Scientist: The target is the IrrE N-terminal-like domain-containing protein.

Target sequence: MKIPNKVKVGAIDYDVEMKPFIEANGSRNYQGACEYTKTEISILEDISEERKQDTFIHELTHAIFYEAGFEDQDEDVINRIGKVLHQVIEDNDFK

Starting nanobody, numbered sequentially along the chain: QVQLQESGGGLEQPGGSLRLSCATSGVTSTALYMGWYRQAPGKQRELVATFTISGRAEYADFVEGRFTISRDNAKNTVYLQMNGLRPEDTAVYYCHAVFLSDSPHKNDEYWGQGTQVTVSS

Predicted starting complex, target first:
Amino acid sequence: MKIPNKVKVGAIDYDVEMKPFIEANGSRNYQGACEYTKTEISILEDISEERKQDTFIHELTHAIFYEAGFEDQDEDVINRIGKVLHQVIEDNDFK
Amino acid sequence: QVQLQESGGGLEQPGGSLRLSCATSGVTSTALYMGWYRQAPGKQRELVATFTISGRAEYADFVEGRFTISRDNAKNTVYLQMNGLRPEDTAVYYCHAVFLSDSPHKNDEYWGQGTQVTVSS
Repeated sequence: MKIPNKVKVGAIDYDVEMKPFIEANGSRNYQGACEYTKTEISILEDISEERKQDTFIHELTHAIFYEAGFEDQDEDVINRIGKVLHQVIEDNDFK
Repeated sequence: QVQLQESGGGLEQPGGSLRLSCATSGVTSTALYMGWYRQAPGKQRELVATFTISGRAEYADFVEGRFTISRDNAKNTVYLQMNGLRPEDTAVYYCHAVFLSDSPHKNDEYWGQGTQVTVSS
């Protein structure tokens, strides 16, 4: 799939940015991030395109849960749903 | 077991130079990032310099061109050449490395034990 530079999630447009570093809470060990207040999804630029796609869907899944009203999110749930969502998007044609 | 081992710290005069080294063991892959943080007494740990696998370097503003980071990707080793040392550079310097993980969200992060740099006349 092609990673867009902007994605609408509910009524909110999220910017999708490739970054050399992703820092949160004093750590740079992130491969991706979803920042709800900035409406931004960040993806680490120094990884393969296939890994960028996996990361994008993971962070998009966070945005979907947040915009659906789930304030606290379990990373295991996000990982499991995100993997299936990625397969659904890749193996199907929706337009 | 991934381990980071710093060396090259010590006592130096203002205006002097030191070269820090950090060697990685226990891993066969190349780090996504390697770099240096420092922590002075009573202060929070802060970034000094970092170097990506693609050759991109980032320096904290306080470095002011005095330090140079370099990397040997084949050996997963990072160096920090510190010139024009000042008393405010006194701190414990920590090696930092991040390796790609199977997670789409977080990578594997490692820290060294630190090496003391002291600048006083």

Every structure and every effect on binding here comes from computation rather than experiment.

True or false: Tyr33Thr, in CDR1, makes the nanobody a weaker binder.

Colleague: True, it is predicted to become weaker. Neither version can be placed reliably on the target, so contacts offer no explanation. Tyr33 stays.

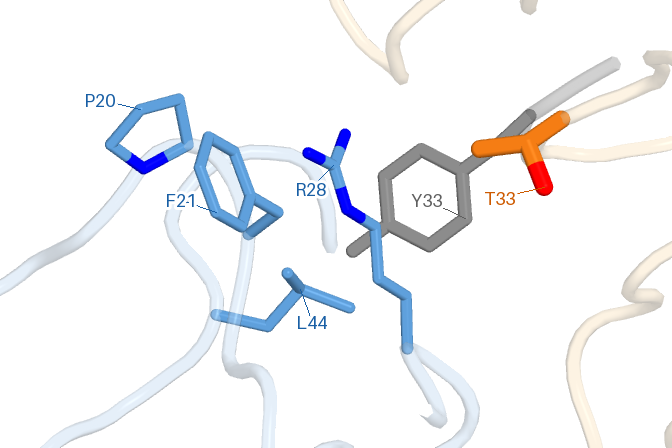
Tyr33Thr, with the old side chain in gray, the new one in orange and target residues Pro20, Phe21, Arg28 and Leu44 in blue. These views use one predicted model apiece and draw its polar contacts as dashes; the discussion ignores those that don't recur across predictions.

Scientist: Can you tell me whether His105Asn, in CDR3, improves or worsens binding?

Colleague: It worsens predicted binding. The docking remains uncertain with either residue, so I can't say what the histidine ring supplies. The parent sequence keeps His105.

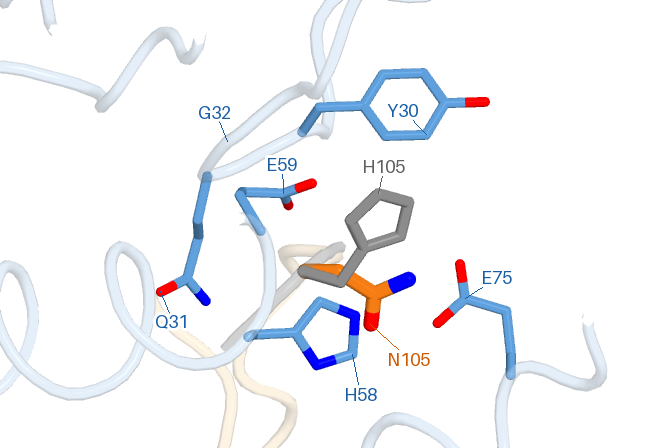
His105Asn with target residues Tyr30, Gln31, Gly32, His58, Glu59 and Glu75.

Scientist: Should Lys106Leu, next door, go into the affinity-maturation round?

Colleague: Yes, it is expected to boost binding. The nanobody now has a credible docking position, with Leu106 against the target's Asn29 and Tyr30. A hydrophobic side chain plausibly suits that aromatic neighbor better than a charged lysine does. This design becomes the parent sequence.

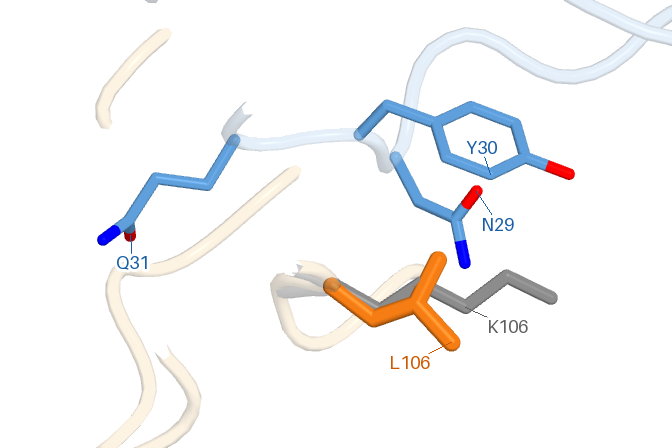
Lys106Leu beside the target's Asn29, Tyr30 and Gln31.

Scientist: Does Glu58Asp, in CDR2, confer improved recognition?

Colleague: No, predicted recognition is about the same. Glu58 forms a salt bridge with the target's Arg28, whereas the shorter aspartate rests against target Phe21. One contact may offset the other, and the mutation is not kept.

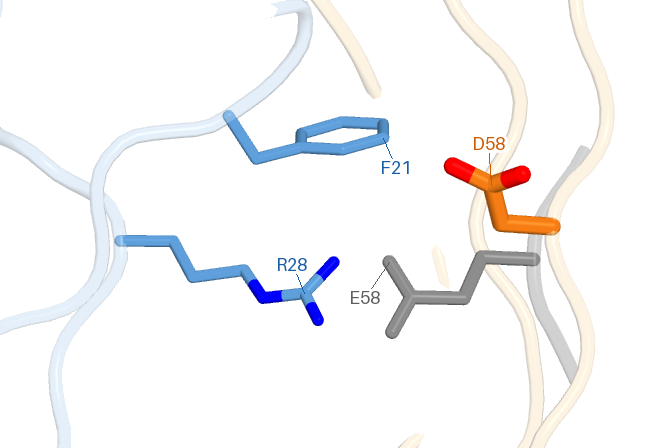
Glu58Asp with the target's Phe21 and Arg28.

Scientist: Would the Ser54Arg variant, also in CDR2, bind more weakly than the parent sequence, or more strongly?

Colleague: More weakly, by the prediction. Ser54 hydrogen-bonds to the target's Asp46, and with arginine the complex is no longer well defined. Opposite charges might seem a good match, but this spot may need a small hydrogen-bonding group. Ser54 stays.

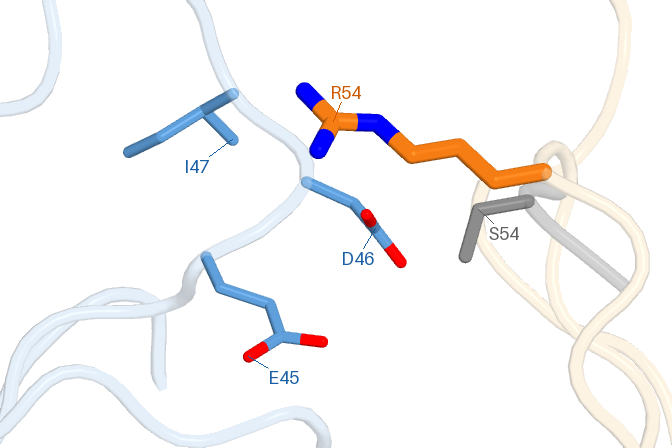
Ser54Arg near target residues Glu45, Asp46 and Ile47.

Scientist: True or false: Ser103Asn, in CDR3, weakens binding.

Colleague: False; computed binding barely shifts. The backbone hydrogen bond from Ser103 to the target's Gln31 fades to a glancing contact, while the nanobody's Asp102 gains a salt bridge with target Arg51. These changes may cancel out. The parent sequence retains serine.

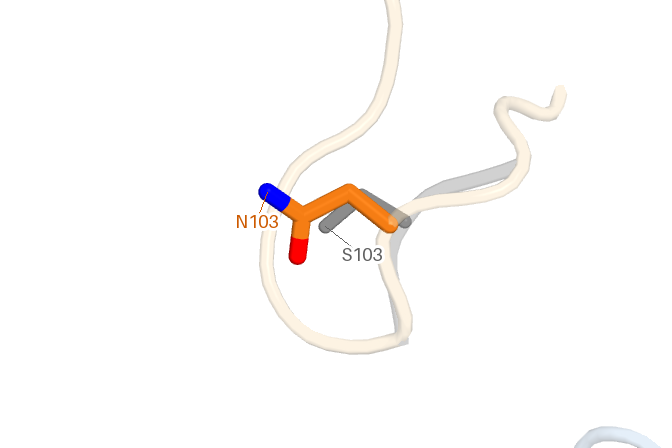
Ser103Asn, with no target residue near enough to be drawn.

Scientist: Can you tell me whether Tyr33Leu, in CDR1, improves or worsens binding?

Colleague: It improves modelled binding. Tyr33 lies against the target's Phe21 and hydrogen-bonds to the backbone of its Arg28. Leucine gives up that bond and leans on Arg28, while the nanobody's Leu32 gains contact with target Ile47. Since threonine fares worse than tyrosine in the starting sequence, the benefit may require a side chain that is hydrophobic as well as smaller. Leu33 is carried forward.

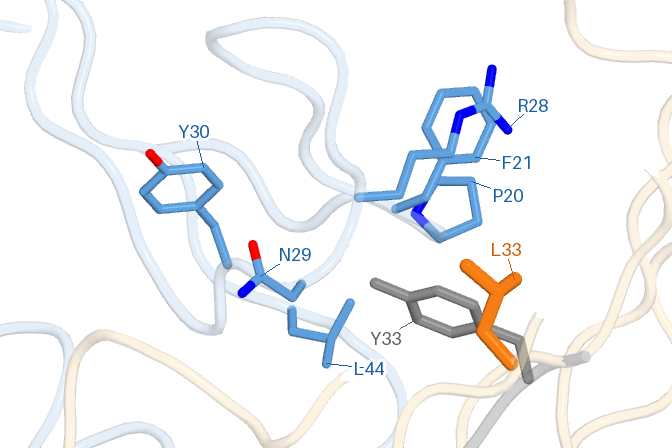
Tyr33Leu among target residues Pro20, Phe21, Arg28, Asn29, Tyr30 and Leu44.

Scientist: With Leu33 in place, should Glu58Asp go into the maturation round?

Colleague: Yes, this time it is predicted to boost binding. Both acids touch the target's Phe21 and pair with its Arg28, so local contacts don't explain the gain. Elsewhere, the nanobody's His105 adds a backbone-to-backbone hydrogen bond with target Gly32. Perhaps the shorter acid lets the nanobody settle differently once position 33 is leucine. Asp58 joins the parent sequence.

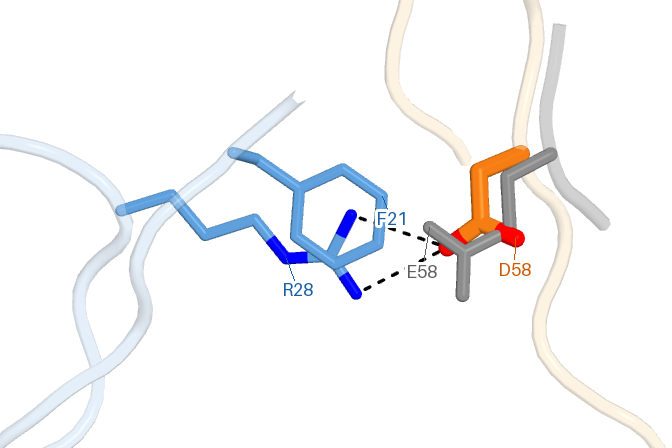
Glu58Asp alongside target residues Phe21 and Arg28.

Scientist: Does Pro104His, in CDR3, confer improved recognition?

Colleague: No, predicted recognition worsens sharply. Pro104 nestles against the target's helical residues Asp54, His58 and Asn79, and its backbone hydrogen-bonds to target Thr55. Histidine keeps only the Asp54 and His58 contacts. Proline's compact, rigid ring probably holds the loop in a shape that fits these helices, and it stays.

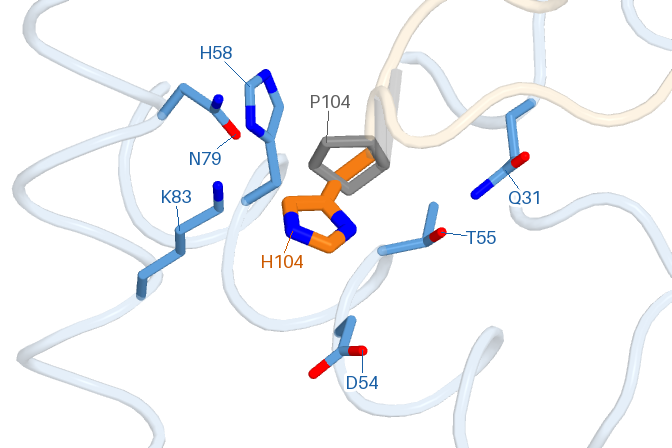
Pro104His with target residues Gln31, Asp54, Thr55, His58, Asn79 and Lys83.

Scientist: Would the Leu106Phe variant bind more weakly than the parent sequence, or more strongly?

Colleague: More weakly, according to the modelling. Leucine touches both Asn29 and Tyr30 of the target, while phenylalanine touches only Tyr30. The backbone bond between the nanobody's His105 and target Gly32 also disappears, suggesting that the larger ring nudges CDR3 out of register. Leu106 remains.

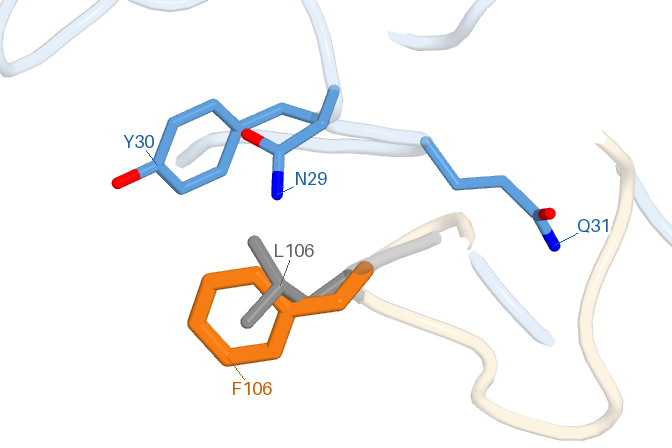
Leu106Phe beside the target's Asn29, Tyr30 and Gln31.

Scientist: True or false: Leu33Phe together with Asp58Leu makes a weaker binder.

Colleague: True, it is predicted to be far weaker. Leu33 only grazes the target's Phe21 and Arg28 in this parent sequence, whereas phenylalanine presses against target Pro20, Phe21 and Leu44. Leu58 still meets Phe21 but cannot form the salt bridge to Arg28.

The nanobody also loses the hydrogen bonds from Thr50 to target Arg28 and from His105 to target Gly32, along with Arg56's contact with target Pro20. Stripping Arg28 of polar partners may be costly, but the two mutations' effects cannot be separated. Neither is kept.

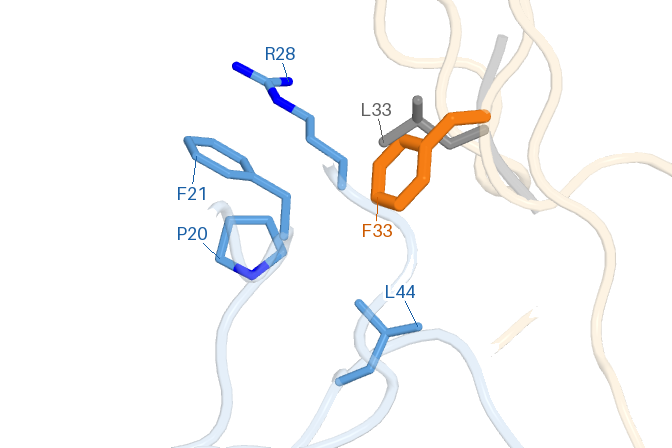
Leu33Phe with target residues Pro20, Phe21, Arg28 and Leu44.

Scientist: Can you tell me whether Leu33Pro improves or worsens binding?

Colleague: It greatly worsens predicted binding. Leucine's light contact with target Phe21 and Arg28 gives way to a complex with no dependable arrangement. Proline restricts the backbone and removes its amide hydrogen, which may distort this end of CDR1. Leu33 stays.

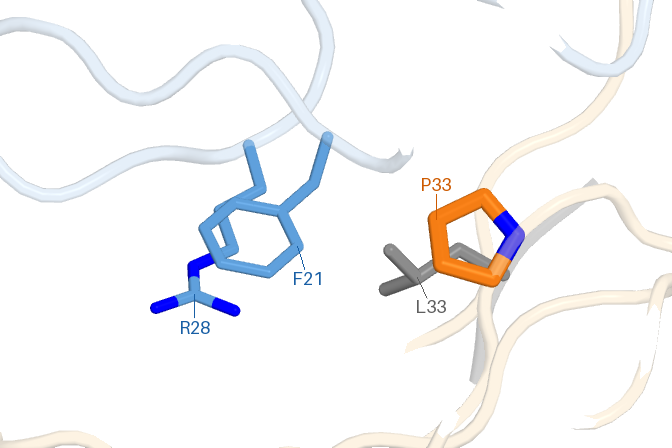
Leu33Pro near the target's Phe21 and Arg28.

Scientist: Should the CDR2 pair Thr50Ser and Arg56Lys go into the maturation round?

Colleague: Yes, together they are expected to boost binding. Position 50 trades a hydrogen bond to the target's Arg28 for contact with its Phe21. Lys56, like the arginine, lies against target Pro20 and forms a salt bridge with target Glu45.

The nanobody's Leu33 and Thr52 also close in on Phe21, and its His96 gains a hydrogen bond to target Ser27. Slimmer side chains may allow a snugger fit, though neither mutation can be credited alone. Both enter the parent sequence.

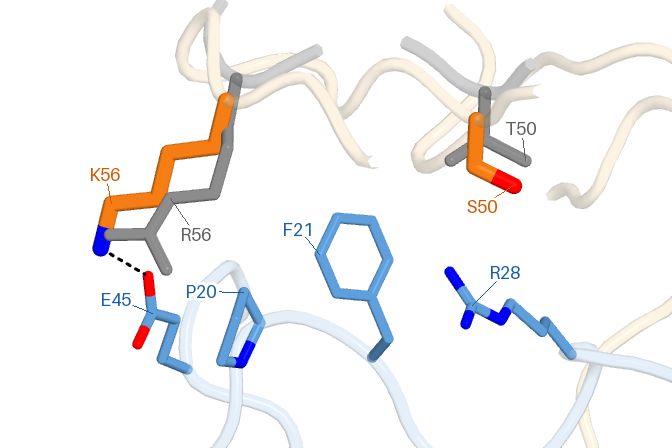
Thr50Ser and Arg56Lys with target residues Pro20, Phe21, Arg28 and Glu45.

Scientist: Does Ser101Leu, in CDR3, confer improved recognition?

Colleague: No, modelled recognition worsens. Serine just brushes the target's Arg51, and leucine only skims that residue and target Gln31. The nanobody's Asp102 gains a salt bridge with Arg51, but its Leu106 loses contact with target Asn29. The added bulk seems to shift the loop without finding a pocket, so Ser101 stays.

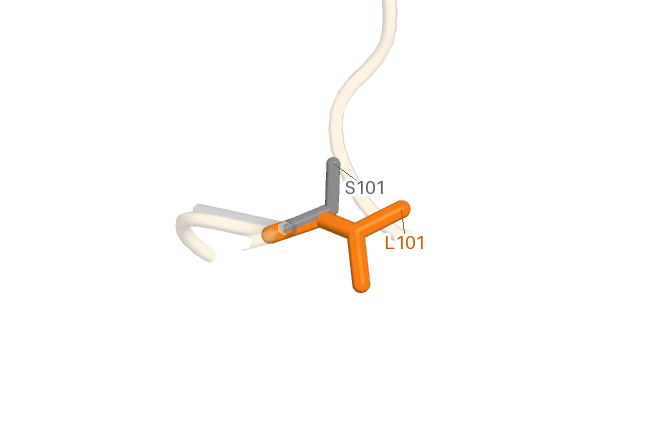
Ser101Leu, with no target residue close enough to appear.

Scientist: Would the Pro104Asn variant bind more weakly than the parent sequence, or more strongly?

Colleague: More weakly is the prediction. Asparagine preserves the contacts with target Asp54 and His58 but loses the backbone hydrogen bond to target Thr55. Histidine loses that same bond, which supports the idea that proline positions the backbone for it. Pro104 is retained.

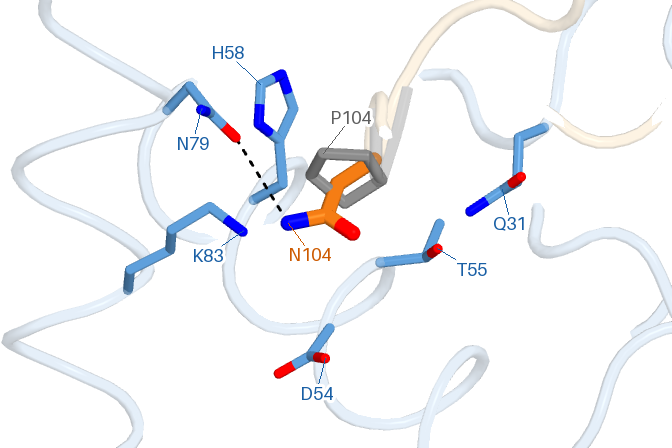
Pro104Asn with target residues Gln31, Asp54, Thr55, His58, Asn79 and Lys83.

Scientist: True or false: Leu100Asp, in CDR3, weakens binding.

Colleague: True, computed binding becomes weaker. Leu100 rests against the target's Arg51, and aspartate keeps that contact while adding a salt bridge, so the contacts alone don't explain the loss. The new pairing may fail to repay the cost of pulling water away from a carboxylate. Leu100 stays.

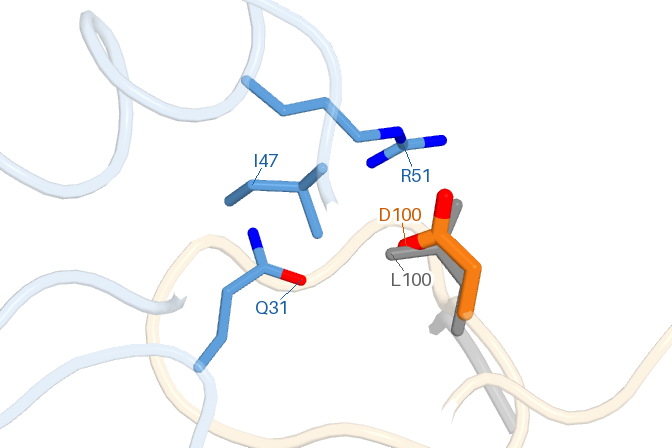
Leu100Asp near the target's Gln31, Ile47 and Arg51.

Scientist: Which design comes out best overall?

Colleague: The one carrying Tyr33Leu, Thr50Ser, Arg56Lys, Glu58Asp and Lys106Leu. It is predicted to bind far better than the starting nanobody, with a confidently modelled interface.

Its sequence is: QVQLQESGGGLEQPGGSLRLSCATSGVTSTALLMGWYRQAPGKQRELVASFTISGKADYADFVEGRFTISRDNAKNTVYLQMNGLRPEDTAVYYCHAVFLSDSPHLNDEYWGQGTQVTVSS

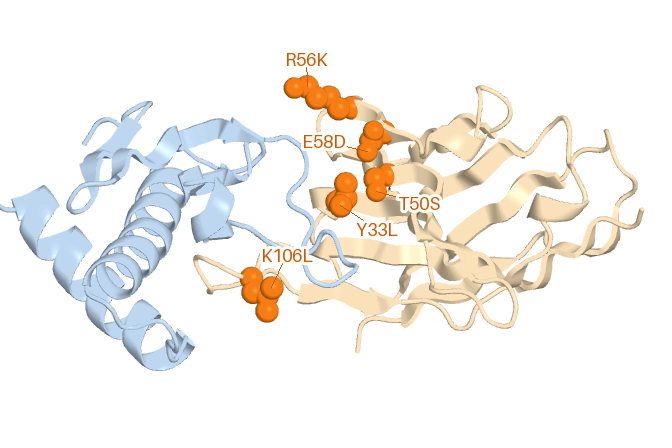
The whole final complex, with the target in pale blue, the nanobody in pale orange and the side chains that differ from the start as orange spheres.

Scientist: So what does this target want from a binder?

Colleague: Around the target's Pro20, Phe21 and Arg28, the predictions favor modestly sized side chains, here the nanobody's Leu33, Ser50 and Thr52. Complementary charges flank them, with Asp58 meeting target Arg28 and Lys56 meeting target Glu45. At target Asp46, Ile53 supplies packing and the small Ser54 a hydrogen bond.

They also favor a CDR3 that runs along the target's Asn29 to Gly32, held by backbone hydrogen bonds from Ser103, His105 and Asn107. His105 additionally bonds to target Glu59 and Glu75, while His96 and Glu109 bond to target Ser27. This loop does best with a rigid proline at 104 against the helices, leucine at 106 against target Asn29 and Tyr30, and leucine at 100 against target Arg51.

The predictions argue against replacing the nanobody's Pro104, or introducing proline or threonine at 33, arginine at 54, leucine at 101, asparagine at 105 or phenylalanine at 106. They also disfavor combining Phe33 with Leu58. No design that adds a salt bridge to target Arg51 improves predicted binding, so preserving loop shape and backbone hydrogen bonds appears to matter more than adding a charge pair there.